# Editing an antibody against a FeoA-like protein

The target is a bacterial ferrous iron transporter FeoA-like domain-containing protein.

Target sequence: MRPLSMVRPGERVEIAEIRAGRGLSARLADMGFYPGVAIEVVSNFGRGPLIIAKSGIRLGLGFGIAHQIWVRTIQDKAGL

Starting antibody Fv, with its heavy (H:) and light (L:) chains each numbered sequentially: VH: QVQLQESGPGLVKPSQTLSLTCSFSGFTFDPFFDFIGWIRQPSGKGLEWLAYIEAGGYTFYNPSLKSRLTISKDTSKNQVSLKITSVTAADTAVYFCARFANGAFGYWGQGTLVTVSS VL: DIQMTQSTSSLSASVGDRVTITCRASQRINNLVAWYQQKPGKAVKLLIYYGSKLQSGVPSRFSGSGSGTDYTLTISSLQQEDFATYFCQQAYRAPLTFGQGTKLEIK

Predicted structure:
Amino acid sequence: MRPLSMVRPGERVEIAEIRAGRGLSARLADMGFYPGVAIEVVSNFGRGPLIIAKSGIRLGLGFGIAHQIWVRTIQDKAGL
Amino acid sequence: QVQLQESGPGLVKPSQTLSLTCSFSGFTFDPFFDFIGWIRQPSGKGLEWLAYIEAGGYTFYNPSLKSRLTISKDTSKNQVSLKITSVTAADTAVYFCARFANGAFGYWGQGTLVTVSS
Amino acid sequence: DIQMTQSTSSLSASVGDRVTITCRASQRINNLVAWYQQKPGKAVKLLIYYGSKLQSGVPSRFSGSGSGTDYTLTISSLQQEDFATYFCQQAYRAPLTFGQGTKLEIK
């Protein structure tokens, strides 16, 4: 489990946990960011903005907020 | 209405520090999405990204210039500032500030000319 | 660093023409391209982002397309106000980089 800000381009991940205060977590949930949601990282500057795809829609995120979204890699679960 | 406006010294002598300020209005500087950055353009030449700062305070610099650049913000004044140390004639350019989100600079200031001359 | 190359530095056209401006990235950039219009003495204007998405307030005669390393900006019917310099920019990897520009001039 790692921050979304550390995910490489082309990886598909699932939100495991939001490590933000209640207000930021509520705003993230309103935008569709909550545990179980799948995300693909389209670009990642490392220490910089991310561009992600969620349900086929691209969205830019700041580094600070992406660091508070914790994810796990989506693998072929049938092959694990 | 999103507005950005640069202010700068106009003329700077070689080896001095160039200080620029971007005053902005018409949007919330949002830690989810927003950066404010600086781009420069020497006369008759292309655009060069210098730096941006996100609302949470994280700073990001063009590696080719990083040792000479400092970007900072004053949230209470809706201002972002850039300093460039040890300037030379190569730093003569129009300097723009702009709002960066979703992979693009969506809103730009009009630019301010800075000339480095003895 | 990702280099963005606009091989044509200037282009002559007439009002009403269909114009294409090209930009090549030094590596694949996943459609993370923006296009800008610059006129002397005016603020730079964003036209297109994400390769093909039109910025709010930009006329529909502007469109963007491409994939991989090759991207285009198209003006379907050139207007008098479209004579300007056009830049591409990649948003795939730091540092953010721009093409050299293509100046669109009246014929």

Every structure here is a computed model, and every binding outcome is a prediction from those models rather than a measurement.

## Around the target's Phe45 loop

With L:Y92M, one would expect binding about as tight as that of the starting design, which stays the baseline. L:Tyr92 rests against target Ser43, while methionine only brushes that residue and nearby Pro9, Val42 and Phe45. The aromatic ring appears dispensable.

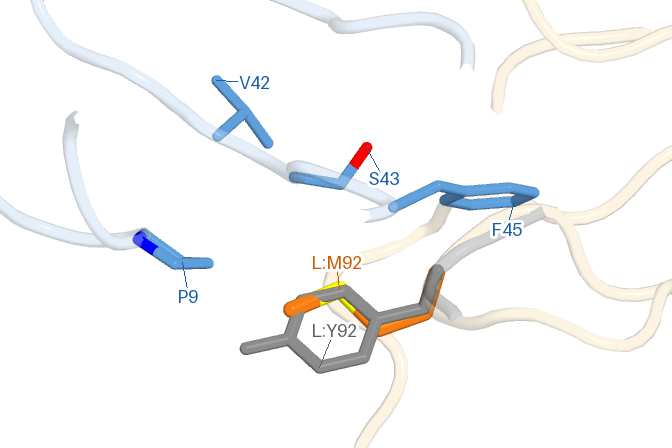
L:Y92M beside target Pro9, Val42, Ser43 and Phe45, with the old side chain gray, the new one orange and target residues blue. These views use one predicted model apiece and draw its polar contacts as dashes; some don't hold up in repeat predictions, and the text doesn't count them.

After H:Y52H + H:G103A, the antibody is expected to bind far more loosely. In the baseline, H:Tyr52 lies against target Pro49 and H:Gly103 grazes target Ile51. The mutant cannot be placed reliably on the target. A smaller, more polar ring may suit the proline poorly, or the added methyl may crowd the interface.

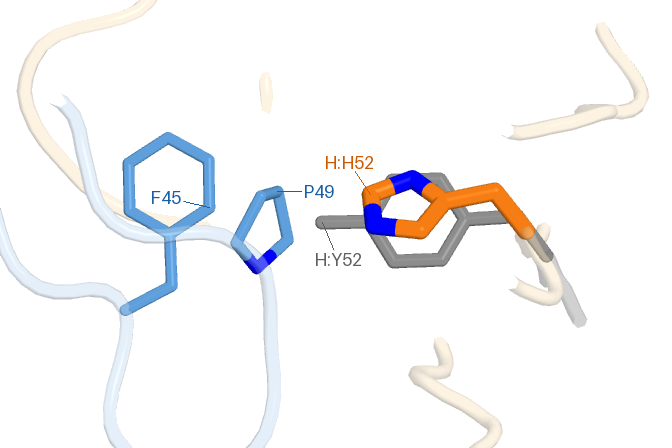
H:Y52H with target Phe45 and Pro49.

Once L:R93S is made, the antibody is predicted to bind much as before. Arginine and serine both merely skim target Phe45, suggesting that the long, charged side chain adds little.

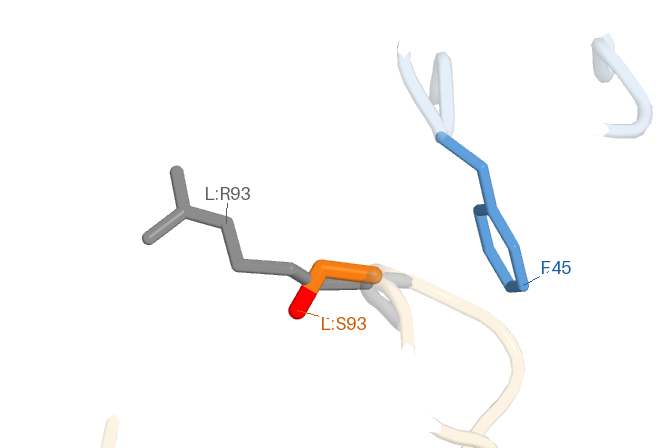
L:R93S next to target Phe45.

Modeling suggests that H:F60R + L:N30D costs a great deal of affinity. Beforehand, H:Phe60 sits against target Arg47, Gly48 and Phe63, and L:Asn30 hydrogen-bonds to target Arg58. Afterward, no dependable complex emerges. Repulsion between the new arginine and target Arg47 is plausible, though either edit could be responsible.

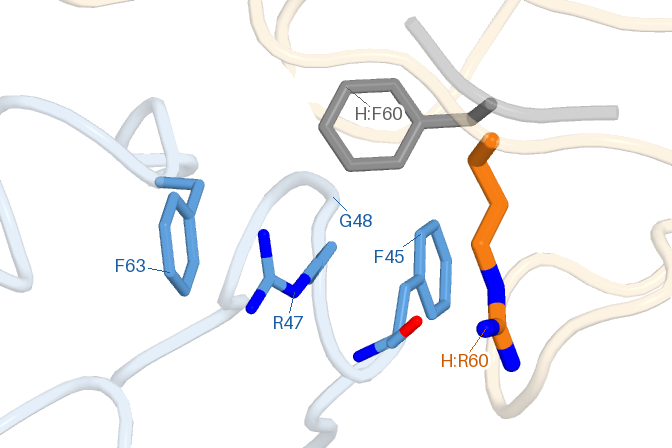
H:F60R among target Phe45, Arg47, Gly48 and Phe63.

Between the baseline and H:T59D + L:A94G, the better predicted binder is the mutant, which becomes the new baseline. H:Thr59 has no lasting target contact, whereas aspartate just reaches target Arg47, where opposite charges may help. Glycine gives up the methyl that L:Ala94 presses against target Phe45. These faint new contacts do not clearly explain the gain, and neither edit can claim it alone.

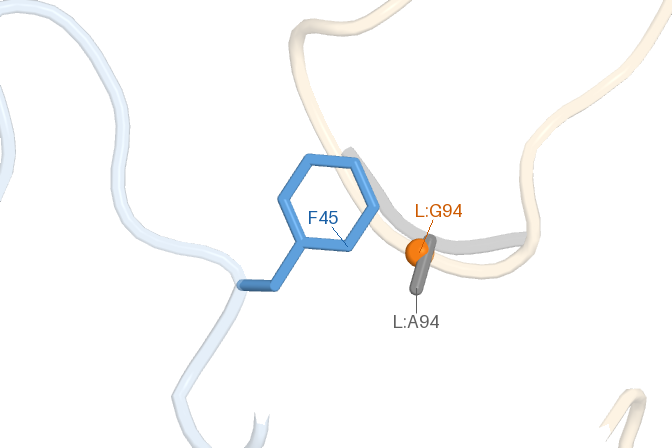
L:A94G beside target Phe45.

## Heavy-chain rings against the target's helices

One would expect H:F32V to bind about as tightly as the baseline. H:Phe32 nestles among target Leu24, Arg27, Leu28, Met31 and Ile65. Valine loses that packing, and neighboring H:Phe33 loses its contact with target Leu61, but the backbone hydrogen bond to target Gly62 survives. The contacts do not explain why shedding so much packing costs so little. The baseline keeps phenylalanine.

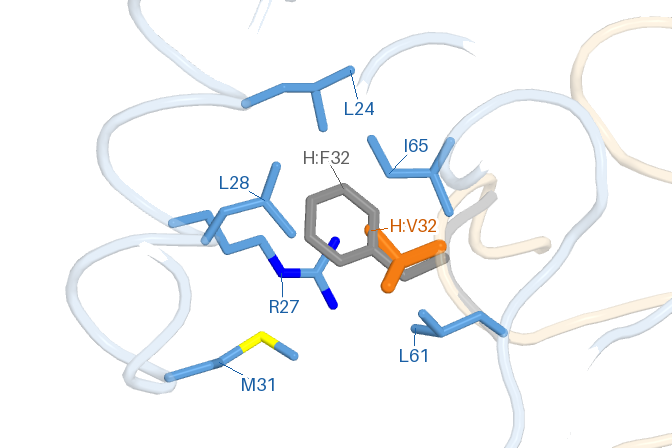
H:F32V with target Leu24, Arg27, Leu28, Met31, Leu61 and Ile65.

After H:Y58F, the antibody is predicted to bind as before, and the baseline stands. Either ring lies against target Phe63 and Gly64, so the tyrosine hydroxyl seems unnecessary.

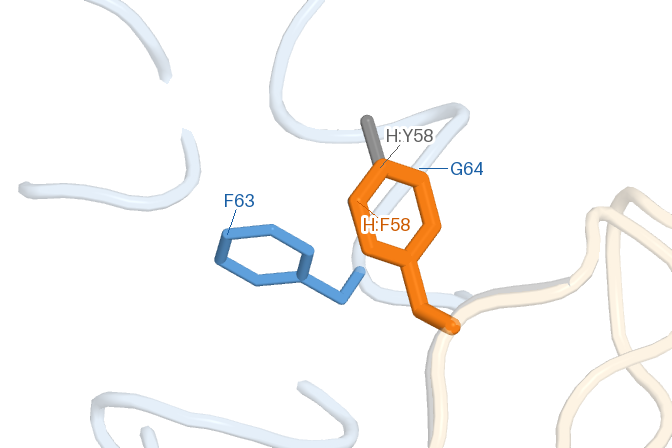
H:Y58F alongside target Phe63 and Gly64.

## The light-chain edge and CDR-H2

With L:Y92D + L:R93V in place, the antibody is predicted to bind more loosely. L:Asp92 trades the ring's packing against target Ser43 for a backbone hydrogen bond, while L:Val93, like the arginine before it, makes only glancing contact. New hydrogen bonds link L:Asn30 to target Val42 and L:Ala91 to target Ser43. However, the L:Asn30 side chain lets go of target Arg58, and H:Phe33 of target Leu61. Those losses may outweigh the new bonds.

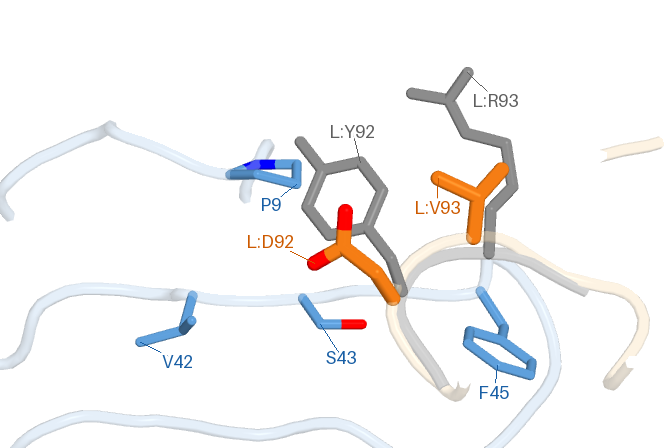
L:Y92D + L:R93V near target Pro9, Val42, Ser43 and Phe45.

Modeling suggests that affinity holds steady with H:F60Y + L:R93K. H:Tyr60 keeps the ring's contacts with target Arg47 and Gly48 but not Phe63, while H:Glu54 settles against target Gly62. L:Lys93 skims target Phe45 just as arginine does. These conservative edits seem tolerated together, but are not carried forward.

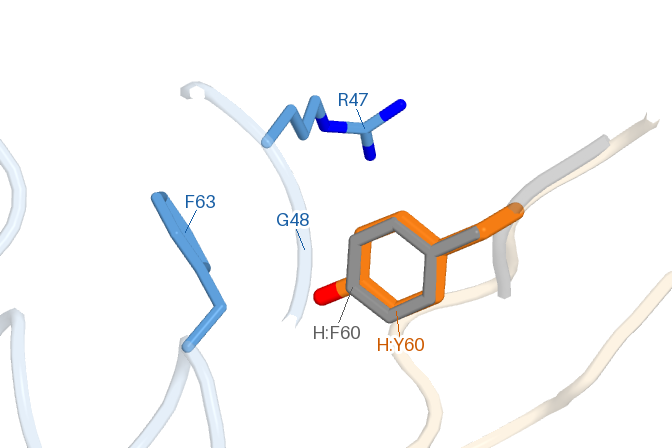
H:F60Y with target Arg47, Gly48 and Phe63.

Of the baseline and H:E54M + L:L32V, the better predicted binder is the baseline, by far. H:Glu54 hydrogen-bonds to the backbone of target Phe63 and Gly64, and L:Leu32 leans on target Val42 and Ile51. Methionine is a poor substitute for a carboxylate as an acceptor, and valine has less reach than leucine. Either could matter, but the mutant gives no trustworthy bound structure to inspect.

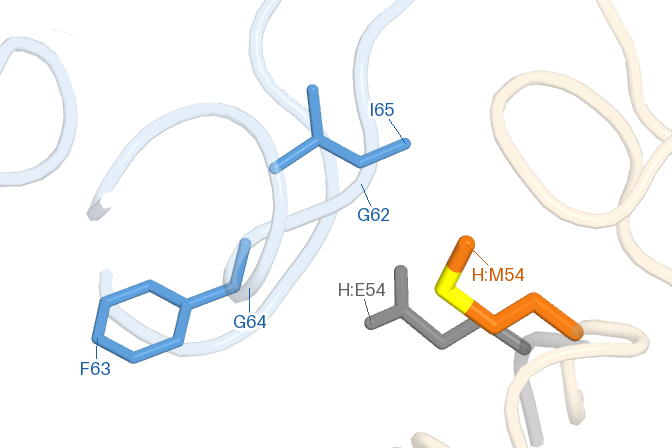
H:E54M beside target Gly62, Phe63, Gly64 and Ile65.

One would expect L:N30Y + L:Y92T to bind more weakly than the baseline. L:Tyr30 keeps its backbone hydrogen bond to target Arg58 but loses the one made by the asparagine side chain. L:Thr92 only grazes target Ser43, Asn44 and Phe45, where tyrosine sits firmly against the serine. Since methionine loosens that contact without a predicted penalty, the lost hydrogen bond is a reasonable suspect, though it is not isolated.

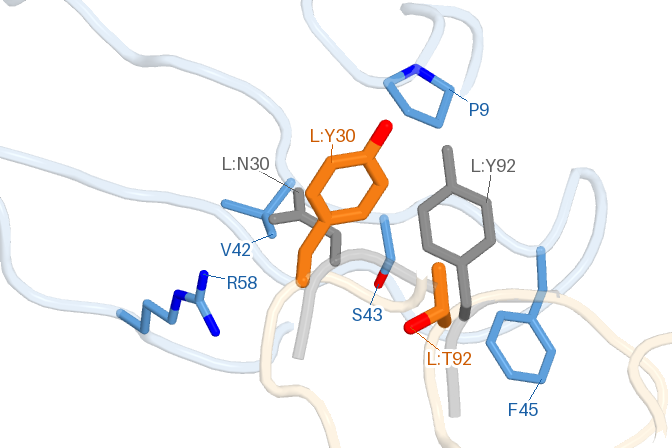
L:N30Y + L:Y92T with target Pro9, Val42, Ser43, Phe45 and Arg58.

## The heavy chain around target Pro49 and Gly62

After H:Y52F, the antibody is predicted to bind more tightly, and this mutant becomes the baseline. The ring stays against target Pro49, and H:Asp59 gains a salt bridge to target Arg47. Only a hydroxyl is removed, so this spot may prefer a fully nonpolar ring. That would also fit the poor prediction for the pair containing H:Y52H.

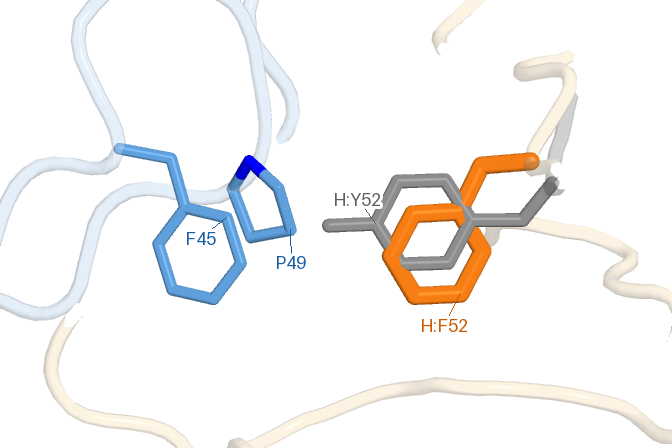
H:Y52F next to target Phe45 and Pro49.

Once H:E54F + H:F60L is introduced, predicted binding is far looser. The edits remove the carboxylate that holds the backbone of target Phe63 and Gly64, along with the ring that covers target Arg47, Gly48 and Phe63. No convincing bound arrangement remains. Forcing a bulky nonpolar group against polar backbone is a plausible cause, although the leucine may contribute.

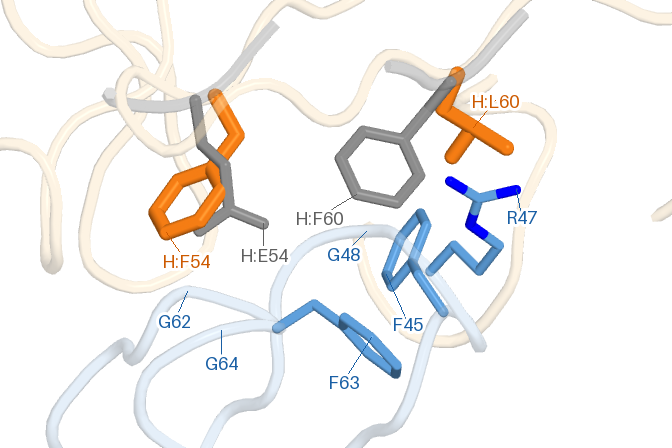
H:E54F + H:F60L among target Phe45, Arg47, Gly48, Gly62, Phe63 and Gly64.

Modeling suggests that the antibody retains its affinity with H:D59L + H:N102D, so the baseline stays. Leucine abandons the salt bridge and backbone hydrogen bond between H:Asp59 and target Arg47. H:Asp102 bonds to the backbone of target Gly60, as asparagine does. Unless the edits offset each other, the salt bridge is worth little.

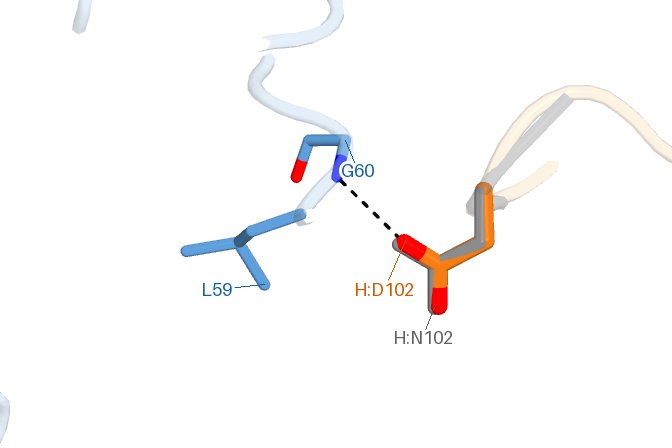
H:N102D beside target Leu59 and Gly60.

Between H:F35D and the baseline, the predictions favor the baseline. H:Phe35 fits against target Pro49 and Gly62, whereas aspartate hardly reaches the proline. It probably leaves a gap and puts a charge in a sheltered spot. A new backbone hydrogen bond from L:Ala91 to target Ser43 apparently fails to compensate.

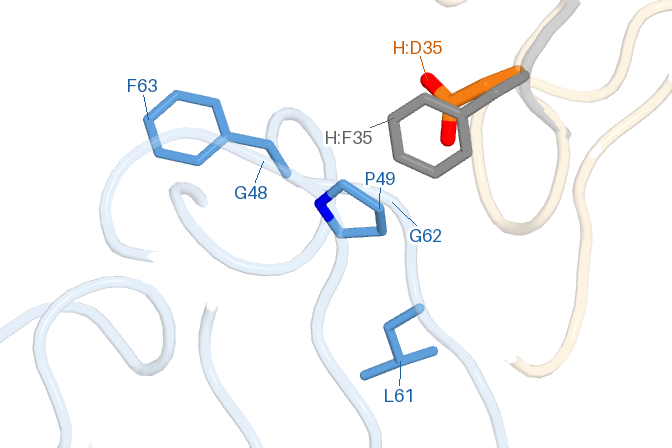
H:F35D with target Gly48, Pro49, Leu61, Gly62 and Phe63.

With H:E54D + L:G94S, one would expect weaker binding than the baseline's. Aspartate keeps the charge of H:Glu54 but is one methylene shorter, and the hydrogen bonds to target Phe63 and Gly64 disappear. L:Ser94 meets target Phe45 more fully than glycine does. Elsewhere, H:Phe32 loses target Leu28 and H:Asp59 loses target Arg47. Reach may matter at H:54, though the serine could share the blame.

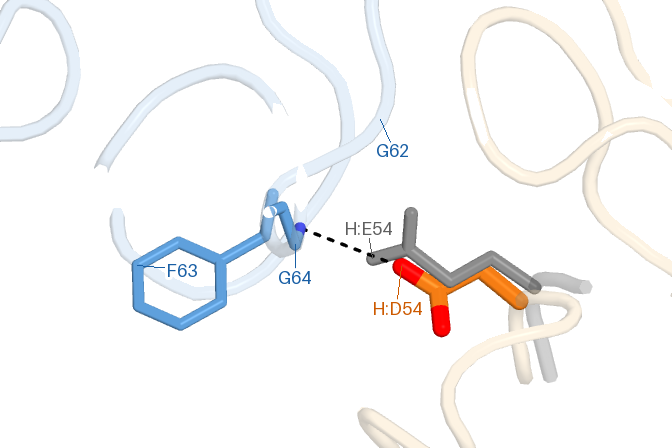
H:E54D near target Gly62, Phe63 and Gly64.

## CDR-H1 and the target's Arg27 helix

After H:D30N + H:F32R, the antibody is predicted to bind more loosely. Neutralizing H:Asp30 removes its salt bridge to target Arg27. H:Arg32 keeps the backbone bond to target Gly62 and still touches Leu24 and Ile65, but loses the ring's contacts with Arg27, Leu28 and Met31. H:Asp59 also releases target Arg47. Because valine is tolerated at H:32 with even less packing, the shift toward positive charge near target Arg27 seems a likelier cause than lost packing.

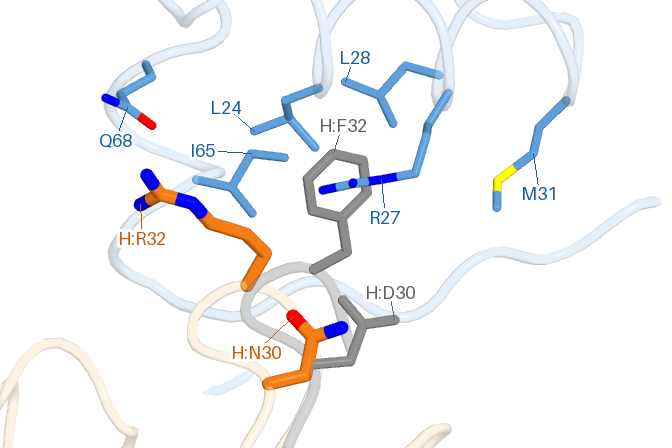
H:D30N + H:F32R with target Leu24, Arg27, Leu28, Met31, Ile65 and Gln68.

With H:F32M + H:F35Y in place, the antibody is predicted to bind more tightly, and both edits join the baseline. Flexible, nonpolar H:Met32 preserves the backbone bond and the phenylalanine's packing, apart from target Met31. H:Tyr35 still lies against target Pro49 and Gly62 and adds a hydrogen bond to the backbone of Phe63. Meanwhile, H:Asp59 and H:Phe60 both lose their hold on target Arg47. The added hydrogen bond is an appealing explanation, but neither edit is tested alone.

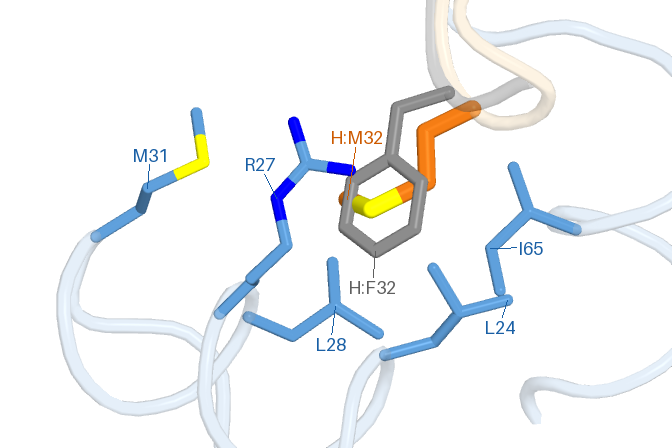
H:F32M among target Leu24, Arg27, Leu28, Met31 and Ile65.

## The whole interface

The best design overall carries H:F32M + H:F35Y + H:Y52F + H:T59D + L:A94G and is predicted to bind far better than the starting antibody.

Final sequence: VH: QVQLQESGPGLVKPSQTLSLTCSFSGFTFDPMFDYIGWIRQPSGKGLEWLAFIEAGGYDFYNPSLKSRLTISKDTSKNQVSLKITSVTAADTAVYFCARFANGAFGYWGQGTLVTVSS VL: DIQMTQSTSSLSASVGDRVTITCRASQRINNLVAWYQQKPGKAVKLLIYYGSKLQSGVPSRFSGSGSGTDYTLTISSLQQEDFATYFCQQAYRGPLTFGQGTKLEIK

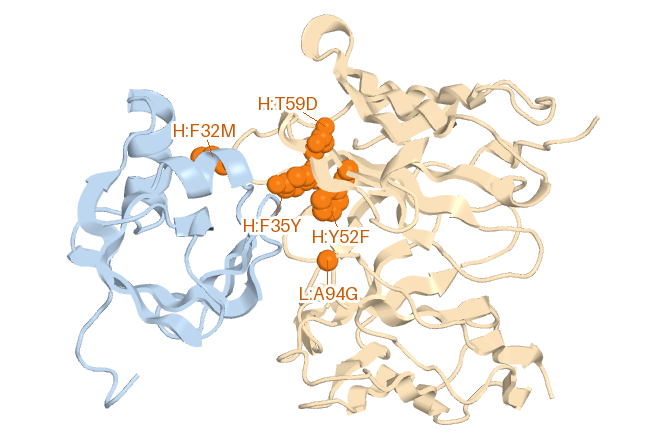
The final complex, with the target pale blue, the antibody pale orange and side chains that differ from the start as orange spheres.

The predictions favor a binder that hydrogen-bonds to the target's backbone from Gly60 to Gly64. H:Glu54, H:Tyr35, H:Asn102 and the backbone of H:32 do this in the final model. Glutamate looks especially worth keeping: every mutant replacing it has weaker predicted binding, although each carries another edit too.

Around those bonds, the models favor nonpolar packing. They prefer rings at H:35 and H:52 against target Pro49, with phenylalanine the best tried at H:52, and accept phenylalanine or tyrosine at H:58 and H:60. Hydrophobic side chains of several sizes work at H:32, between H:Phe33 and the H:Asp30 salt bridge to target Arg27. On the light chain, the favored design keeps L:Asn30 bonded to target Arg58, with L:Leu32, L:Tyr50 and L:Leu96 supplying packing. L:93 is more forgiving, and contacts with target Arg47 appear negotiable.

The predictions argue against aspartate at H:35. More tentatively, since the evidence comes from paired edits, they also disfavor shorter or nonpolar side chains at H:54, small polar ones at L:92, and added positive charge facing target Arg27 or Arg47.